Engineer: The target is the glycosyltransferase 2-like domain-containing protein of Methyloceanibacter stevinii, possibly just one domain: MSTGDYVFYLDSDNRWHENFLHAMITYMNACNLSCAYSALDARDDSDERRFIRGREFDWLLCLEGNYIDLNAFGHRTDAVGAHDYFDEDLKRLVDWDFILSLTAKNRTAYAPFMGVIYYCGDGGERITLTQYQGAELENVQEIIRARHRRLNPTGRSEPSDGCNWQALLDDYLASCE

The starting minibinder is: MTAKEKIELLRKQYEEYPGPAEYFKEYGDDPAKIANEHIAADPSLTLKEQLAIYIEYSKLVIDYAESLGIKVE

This is the structural model for those sequences.
Amino acid sequence: MSTGDYVFYLDSDNRWHENFLHAMITYMNACNLSCAYSALDARDDSDERRFIRGREFDWLLCLEGNYIDLNAFGHRTDAVGAHDYFDEDLKRLVDWDFILSLTAKNRTAYAPFMGVIYYCGDGGERITLTQYQGAELENVQEIIRARHRRLNPTGRSEPSDGCNWQALLDDYLASCE
Amino acid sequence: MTAKEKIELLRKQYEEYPGPAEYFKEYGDDPAKIANEHIAADPSLTLKEQLAIYIEYSKLVIDYAESLGIKVE
């Protein structure tokens, strides 16, 4: 979904909290961010909470294992360069590859609110795929890691200007009306 | 009243309950719904104050989830 200068993503079986878009845009604008992601509330079909994703942004940690869900992620329209796209040749984890590409070159931060309910399905009913499919997934993970190690060998995630996003947020929230 | 002052009042209300389980049983564990109830109760809230309340309730819910053994990553 696009909101003019911002782009957000939603799968049909997940949902944003009613304040998600408003809160993300306010936060990104207040903190001068090109990319951001909220916390994610993972629940099962009984609406019971299973885990939460809500970690501060660290590009190298994200490269080791994805913790940013596309449903919780948003970016400015102008954050997308010519080489940032959903790679048609990847069979899986296309969203992770895209997020790594975009966040390596753009000011990115964790938005400290729970913006998404992610339904991970019945925790006990989903049959794990064959061992071959598990190995195939690990192979795709290593392809993505090797790609991004080459593209961003220093592991720097954003142009450094000395800006502390949390300090900007604190200043914004503390200012008088 | 500043957003920080409103958050401090919310925290005092939270602390008046015997524990987090009793608080969230009464108010629910959905930060967006909780934030909307506070926003609806005070129509003078600015966008800044609404964001601050949403952030604070999210922190309270996440902290409670961790205390129950829910993994936060």
């Amino acid at each position: 979904m696009s909101t003019g200068d911002y782009v957000f993503y939603l799968d049909s079986d997940n949902r944003w909290h009613e304040n998600f878009l408003h809160a993300m845009i306010t936060y990104m604008n207040a903190c001068n961010l090109s990319c951001a992601y909220s916390a994610l509330d993972a629940r099962d079909d009984s609406d019971e909470r299973r885990f939460i994703r809500g970690r501060e942004f660290d590009w190298l940690l994200c490269l080791e294992g994805n913790y940013i869900d596309l449903n919780a992620f948003g970016h400015r329209t102008d954050a997308v360069g010519a080489h940032d796209y959903f790679d048609e040749d990847l069979k899986r984890l296309v969203d992770w590859d895209f997020i790594l590409s975009l966040t390596a070159k753009n000011r990115t931060a964790y938005a400290p609110f729970m913006g998404v309910i992610y339904y991970c399905g019945d925790g006990g009913e989903r049959i794990t795929l064959t061992q071959y499919q598990g190995a195939e997934l690990e192979n795709v993970q290593e392809i993505i890691r090797a790609r991004h190690r080459r593209l961003n060998p220093t592991g720097r995630s954003e142009p450094s200007d000395g800006c502390n996003w949390q300090a900007l947020l604190d200043d914004y929230l503390a200012s008088c009306e | 009243m500043t957003a920080k002052e409103k958050i401090e009042l919310l925290r005092k209300q939270y602390e008046e309950y015997p524990g987090p389980a009793e608080y969230f049983k009464e108010y629910g564990d959905d930060p967006a719904k909780i934030a909307n109830e506070h926003i609806a109760a005070d129509p003078s809230l600015t966008l800044k104050e609404q964001l601050a309340i949403y952030i604070e309730y999210s922190k309270l819910v996440i902290d409670y989830a961790e205390s129950l053994g829910i993994k936060v990553e």

How do they meet?

Analyst: All structures and binding effects here are computed, not measured. The binder's fourth helix lays Leu51, Tyr54, Ile55, Ser58 and Ile62 across a largely hydrophobic target surface including Ala23, Tyr27, Phe113 and Met114. Binder Asp29 pairs with target Arg43 and Arg49, while the binder's tail forms backbone hydrogen bonds with target Ile52 and Gly54.

Engineer: Do p.Leu47Phe, p.Ala65Pro and p.Ile70Thr together reduce the binder's affinity?

Analyst: Yes, predicted affinity falls sharply. Originally, Leu47 rests on target His22, Ala65 grazes target Arg49 and Ile52, and Ile70 lies against target Arg49 and Phe51. The mutant cannot be placed reliably. Proline may disrupt the fourth helix, and threonine offers less hydrophobic surface, but the effects cannot be separated.

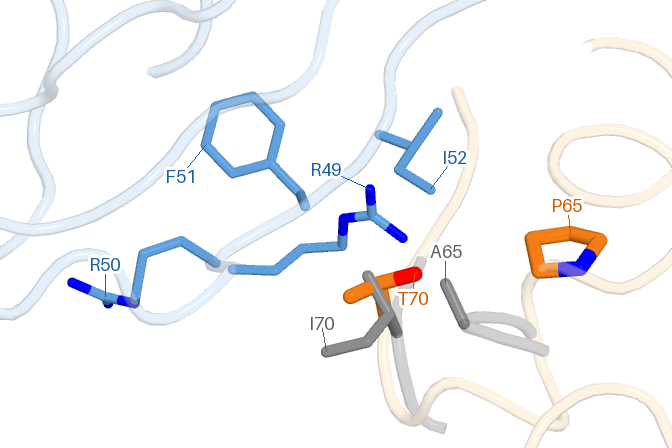
Changes p.Ile70Thr and p.Ala65Pro, with old side chains gray, new ones orange, and target Arg49, Arg50, Phe51 and Ile52 blue. Each close-up shows one of several predicted models, with close polar atoms joined by dashes; only those that persist from model to model count as bonds in the text.

Engineer: Does p.Leu51Phe compromise recognition of the target?

Analyst: Yes, modelled recognition suffers badly. Leucine on the fourth helix fits against target Ala23, Thr26, Tyr27 and Phe113. Phenylalanine keeps the others but loses Thr26. Its rigid ring probably suits this surface poorly, despite being hydrophobic.

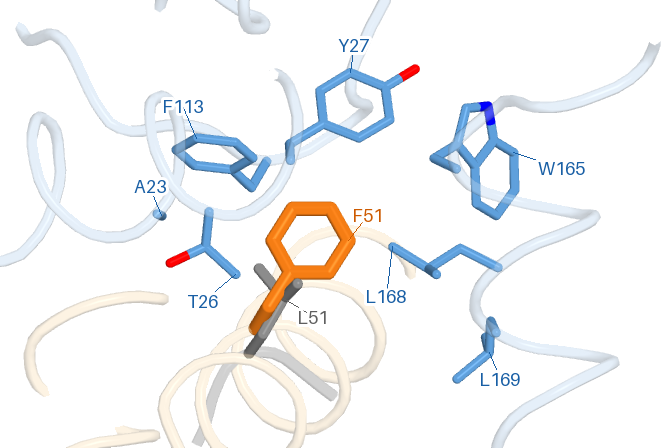
Change p.Leu51Phe among target Ala23, Thr26, Tyr27 and Phe113.

Engineer: Is the binder worse after p.Ile39Lys?

Analyst: No, it is predicted to bind better, and this mutant becomes the current lead. Neither residue at this third-helix position holds a lasting target contact. Elsewhere, binder Tyr54 gains packing against target Met114, and binder Val72 against target Gly54. Lysine may suit a solvent-facing position better, though the contacts give no direct explanation.

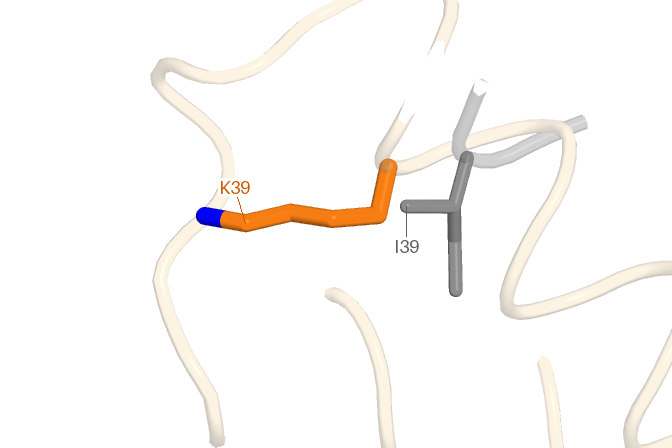
Change p.Ile39Lys, with no target residue near enough to show.

Engineer: Does p.Asp29Tyr reduce the current lead's affinity?

Analyst: Yes, computed affinity drops steeply. The loop aspartate forms salt bridges with target Arg43 and Arg49, whereas the mutant has no dependable binding arrangement. Bulky, neutral tyrosine cannot balance those positive charges, which probably explains the loss.

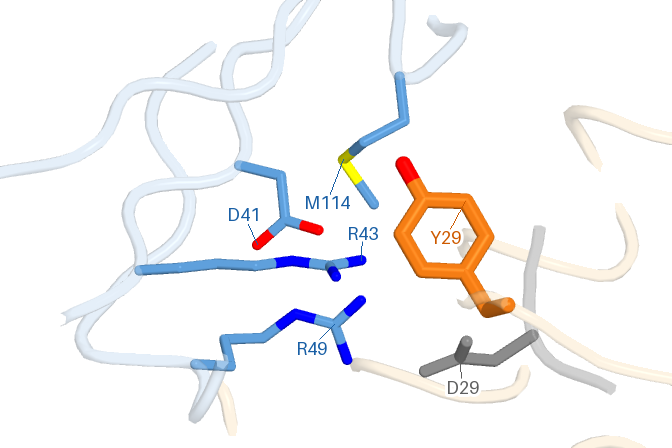
Change p.Asp29Tyr beside target Asp41, Arg43, Arg49 and Met114.

Engineer: Do p.Leu51Val, p.Ala52Ile and p.Ala65Leu compromise recognition?

Analyst: Yes, predicted recognition is much poorer. All sit on the fourth helix. Valine keeps target Ala23 and Thr26 and adds His22, but gives up leucine's contacts with target Tyr27, Phe113 and Trp165. Where the alanines only brush the surface, binder Ile52 presses against target Trp165, Leu169 and Tyr172, and binder Leu65 against target Arg49 and Ile52. Valine may be too short to reach the aromatic patch, or the larger replacements may displace the helix.

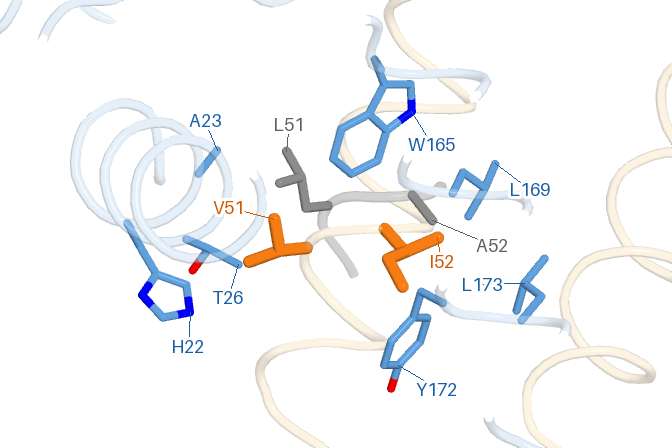
Changes p.Leu51Val and p.Ala52Ile with target His22, Ala23, Thr26, Trp165, Leu169 and Tyr172.

Engineer: Is a mutant with p.Ala3Val, p.Glu49Asn and p.Glu73Asp a worse binder than the current lead?

Analyst: Yes, it is expected to bind far worse. In the current lead, first-helix Ala3 skims target Leu173, fourth-helix Glu49 leans on target Tyr172, and terminal Glu73 touches target Phe51 while pairing its backbone with target Ile52 and Gly54. None of the replacements maintains contact, and the binder moves on the target. The loosened tail may contribute, but no change is isolated.

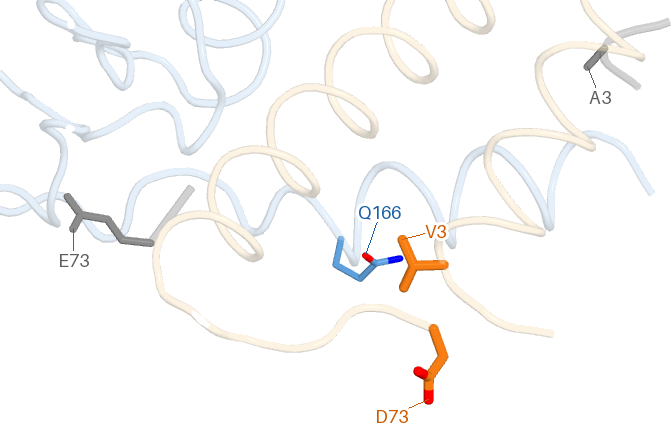
Changes p.Glu73Asp and p.Ala3Val with target Gln166, the old binder superimposed on the new pose.

Engineer: Does p.Lys71Glu reduce affinity?

Analyst: No, predicted affinity seems steady, and the change is not kept. Either tail residue bonds to target Ile52 through its backbone, which may explain why reversing the charge is tolerated. Binder Glu73 gains packing and a salt bridge with target Arg53, without evident benefit.

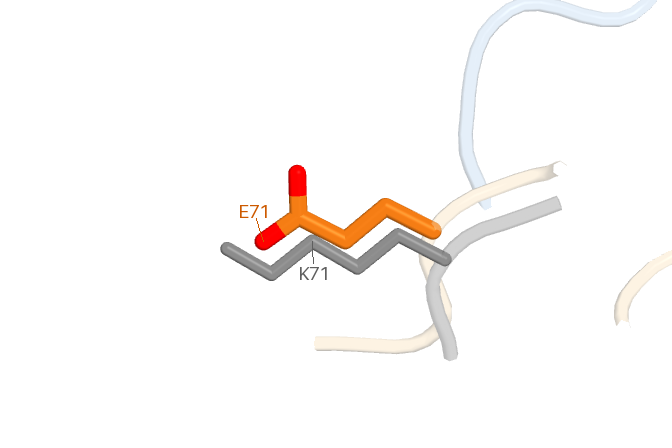
Change p.Lys71Glu, with no target residue close enough to draw.

Engineer: Do p.Gln50Ile, p.Ile55Ser and p.Glu73Phe compromise recognition?

Analyst: Yes, severely, according to the prediction. Position 50 loses a faint contact with target Asn19, while Phe73 preserves glutamate's contacts. Ile55 covers target Tyr27, Pro112, Phe113 and Trp165; serine hydrogen-bonds to Trp165 but abandons Tyr27 and Pro112. Binder Leu51 also loses target Tyr27 and Phe113. A small polar residue on this hydrophobic patch is a plausible, unproven cause.

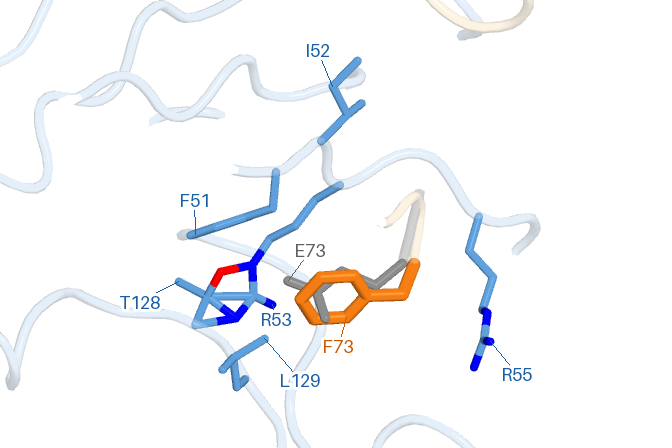
Change p.Glu73Phe near target Phe51, Ile52, Arg53 and Arg55.

Engineer: Is the binder worse after p.Asn36Tyr, p.Val72Ile and p.Glu73Phe?

Analyst: Yes, modelled binding is far weaker. Third-helix Asn36 hydrogen-bonds to target Glu18 and Asn19, whereas tyrosine only grazes Asn19. The tail replacements retain the contacts with target Phe51, Ile52 and Gly54. That points toward losing the compact amide, without clearing the other changes.

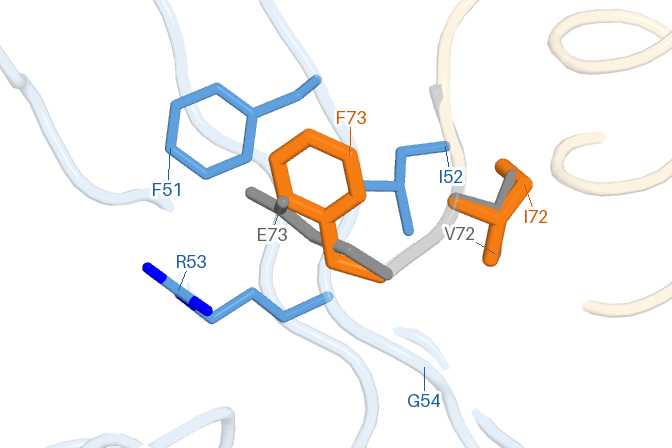
Changes p.Glu73Phe and p.Val72Ile along target Phe51, Ile52, Arg53 and Gly54.

Engineer: Do p.Asp29Glu, p.Ile70Ala and p.Val72His reduce affinity?

Analyst: Yes, expected affinity decreases greatly, and no convincing complex emerges. Glutamate keeps the charge but may be too long for the pairing with target Arg43 and Arg49. Alanine removes most of the side chain resting on target Arg49 and Phe51, and histidine introduces a polar ring where valine meets target Ile52 and Gly54. Any of these could contribute.

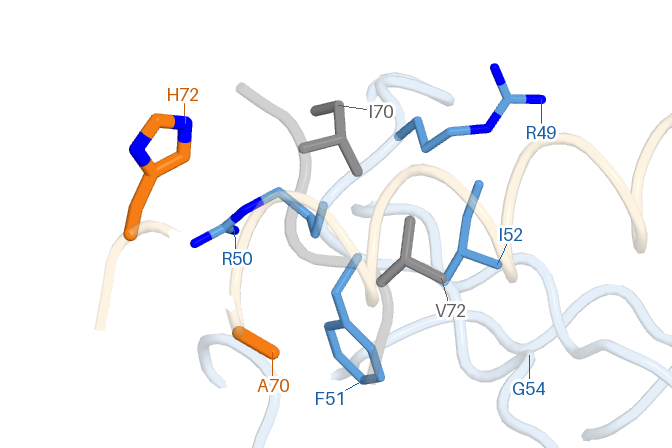
Changes p.Val72His and p.Ile70Ala overlaid on the earlier pose, with target Arg49, Phe51, Ile52 and Gly54.

Engineer: Do p.Asp29Gln, p.Asn36Tyr and p.Ile62Leu compromise recognition?

Analyst: Yes, computed recognition deteriorates sharply, leaving the binder's placement uncertain. Glutamine lacks the charge for the target arginines, tyrosine replaces the amide that bonds to target Glu18 and Asn19, and leucine alters the branching against target Ile52 and Met114. Losing both polar anchors is a reasonable guess.

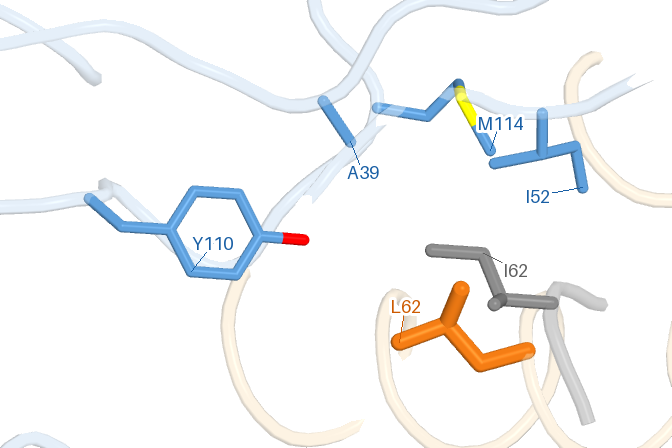
Change p.Ile62Leu among target Ala39, Ile52, Tyr110 and Met114.

Engineer: Is the binder worse after p.Ile70Ser alone?

Analyst: Yes, it is predicted to bind much worse. Isoleucine lies against target Arg49 and Phe51, but with serine there is no trustworthy bound structure. The tail probably needs hydrophobic bulk here, consistent with the earlier threonine and alanine mutants.

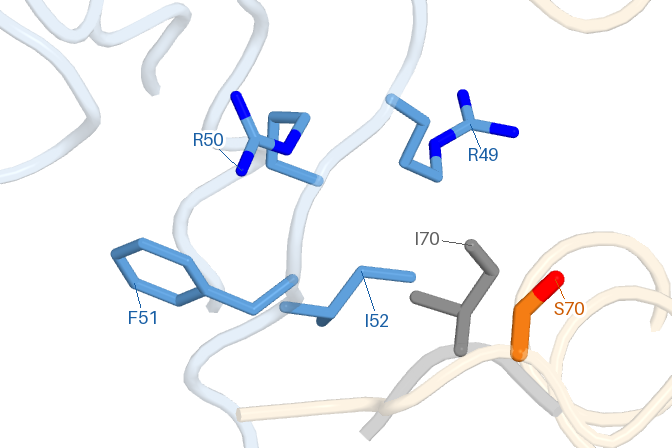
Change p.Ile70Ser overlaid on the earlier pose, with target Arg49, Arg50, Phe51 and Ile52.

Engineer: Do p.Lys33Arg, p.Leu47Asp and p.Ser58Thr reduce affinity?

Analyst: No, predicted affinity increases, and this mutant becomes the current lead. Leu47 only brushes target Thr26 in the previous lead; aspartate settles against target His22 and Thr26 and hydrogen-bonds to the histidine. Thr58 keeps serine's contact with target Phe113 and its bond to the target Met114 backbone, and adds packing against Met114, plausibly through its extra methyl group. Third-helix position 33 has no persistent contact either way, and binder Ile55 loses target Phe113. The credit belongs to the combination.

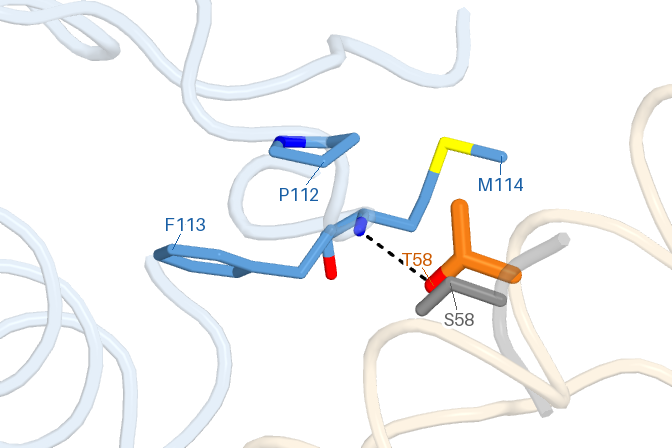
Change p.Ser58Thr beside target Pro112, Phe113 and Met114.

Engineer: Does p.Thr46Trp compromise recognition?

Analyst: Yes, modelled recognition is greatly weakened. The loop threonine hydrogen-bonds to target Tyr172, while tryptophan finds no stable target partner. Binder Ile55 regains target Phe113, but binder Ile62 loses target Met114. The small hydroxyl side chain may help seat the adjoining helix.

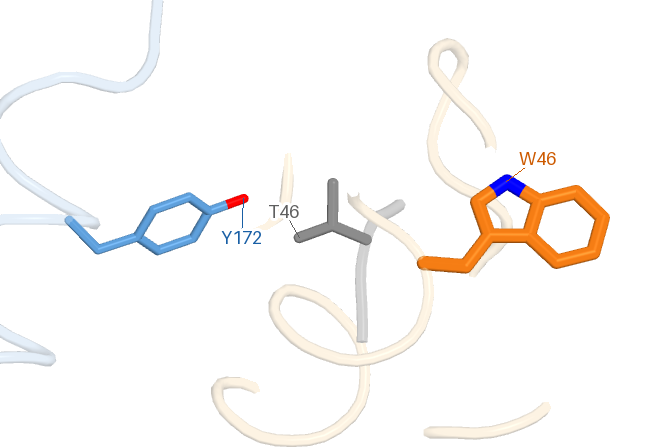
Change p.Thr46Trp with target Tyr172.

Engineer: Is the binder worse after p.Val72Gln than the current lead?

Analyst: Yes, it is expected to bind worse. Valine nestles against target Ile52 and Gly54; glutamine trades that packing for a hydrogen bond to the Gly54 backbone. The bond apparently does not repay the lost hydrophobic contact.

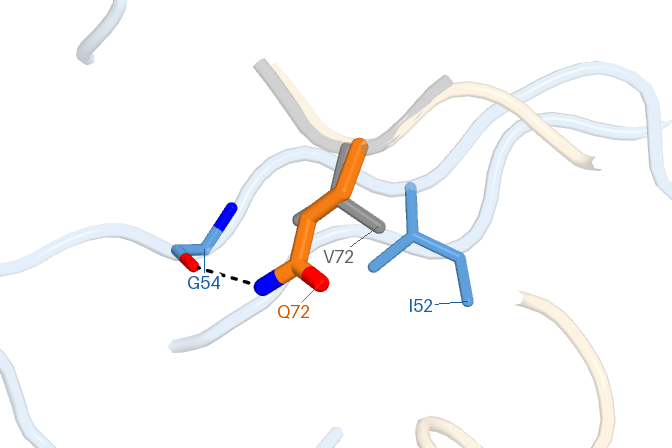
Change p.Val72Gln beside target Ile52 and Gly54.

Engineer: Which design is best overall?

Analyst: The one carrying p.Lys33Arg, p.Ile39Lys, p.Leu47Asp and p.Ser58Thr, predicted to bind far better than the start, with a confidently modelled interface: MTAKEKIELLRKQYEEYPGPAEYFKEYGDDPARIANEHKAADPSLTDKEQLAIYIEYTKLVIDYAESLGIKVE

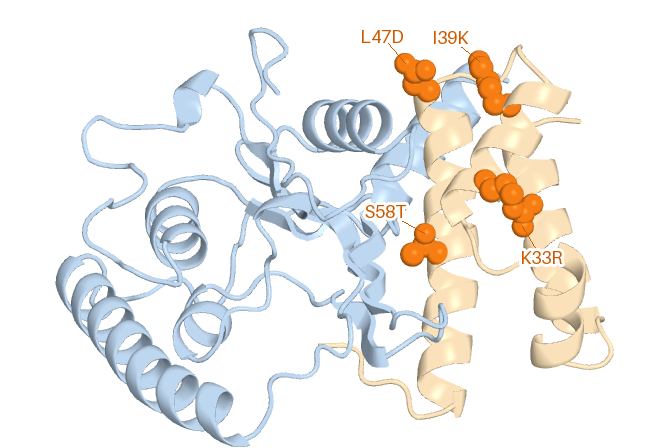
The whole final complex, with the target pale blue, the binder pale orange, and side chains differing from the start as orange spheres.

Engineer: What does this target want from a binder?

Analyst: The predictions favor aliphatic Leu51 and Ile55 on the target's aromatic patch, with binder Tyr54, Thr58 and Ile62 around target Met114. Nearby they favor compact polar anchors: acidic Asp29 for target Arg43 and Arg49, Asn36 for target Glu18 and Asn19, and Thr46 for target Tyr172. Binder Asp47, facing target His22, is favored in combination with binder Arg33 and Thr58, and Lys39 helps without a lasting contact. The tail does best with hydrophobic Ile70 and Val72 and its backbone pairing intact.

They argue against resizing binder Leu51, removing Asp29's charge, swapping small polar anchors for aromatic rings, or making positions 70 and 72 polar. The evidence for binder positions 36, 55 and 62 comes only from combined changes, and that for Tyr54 from its contacts alone.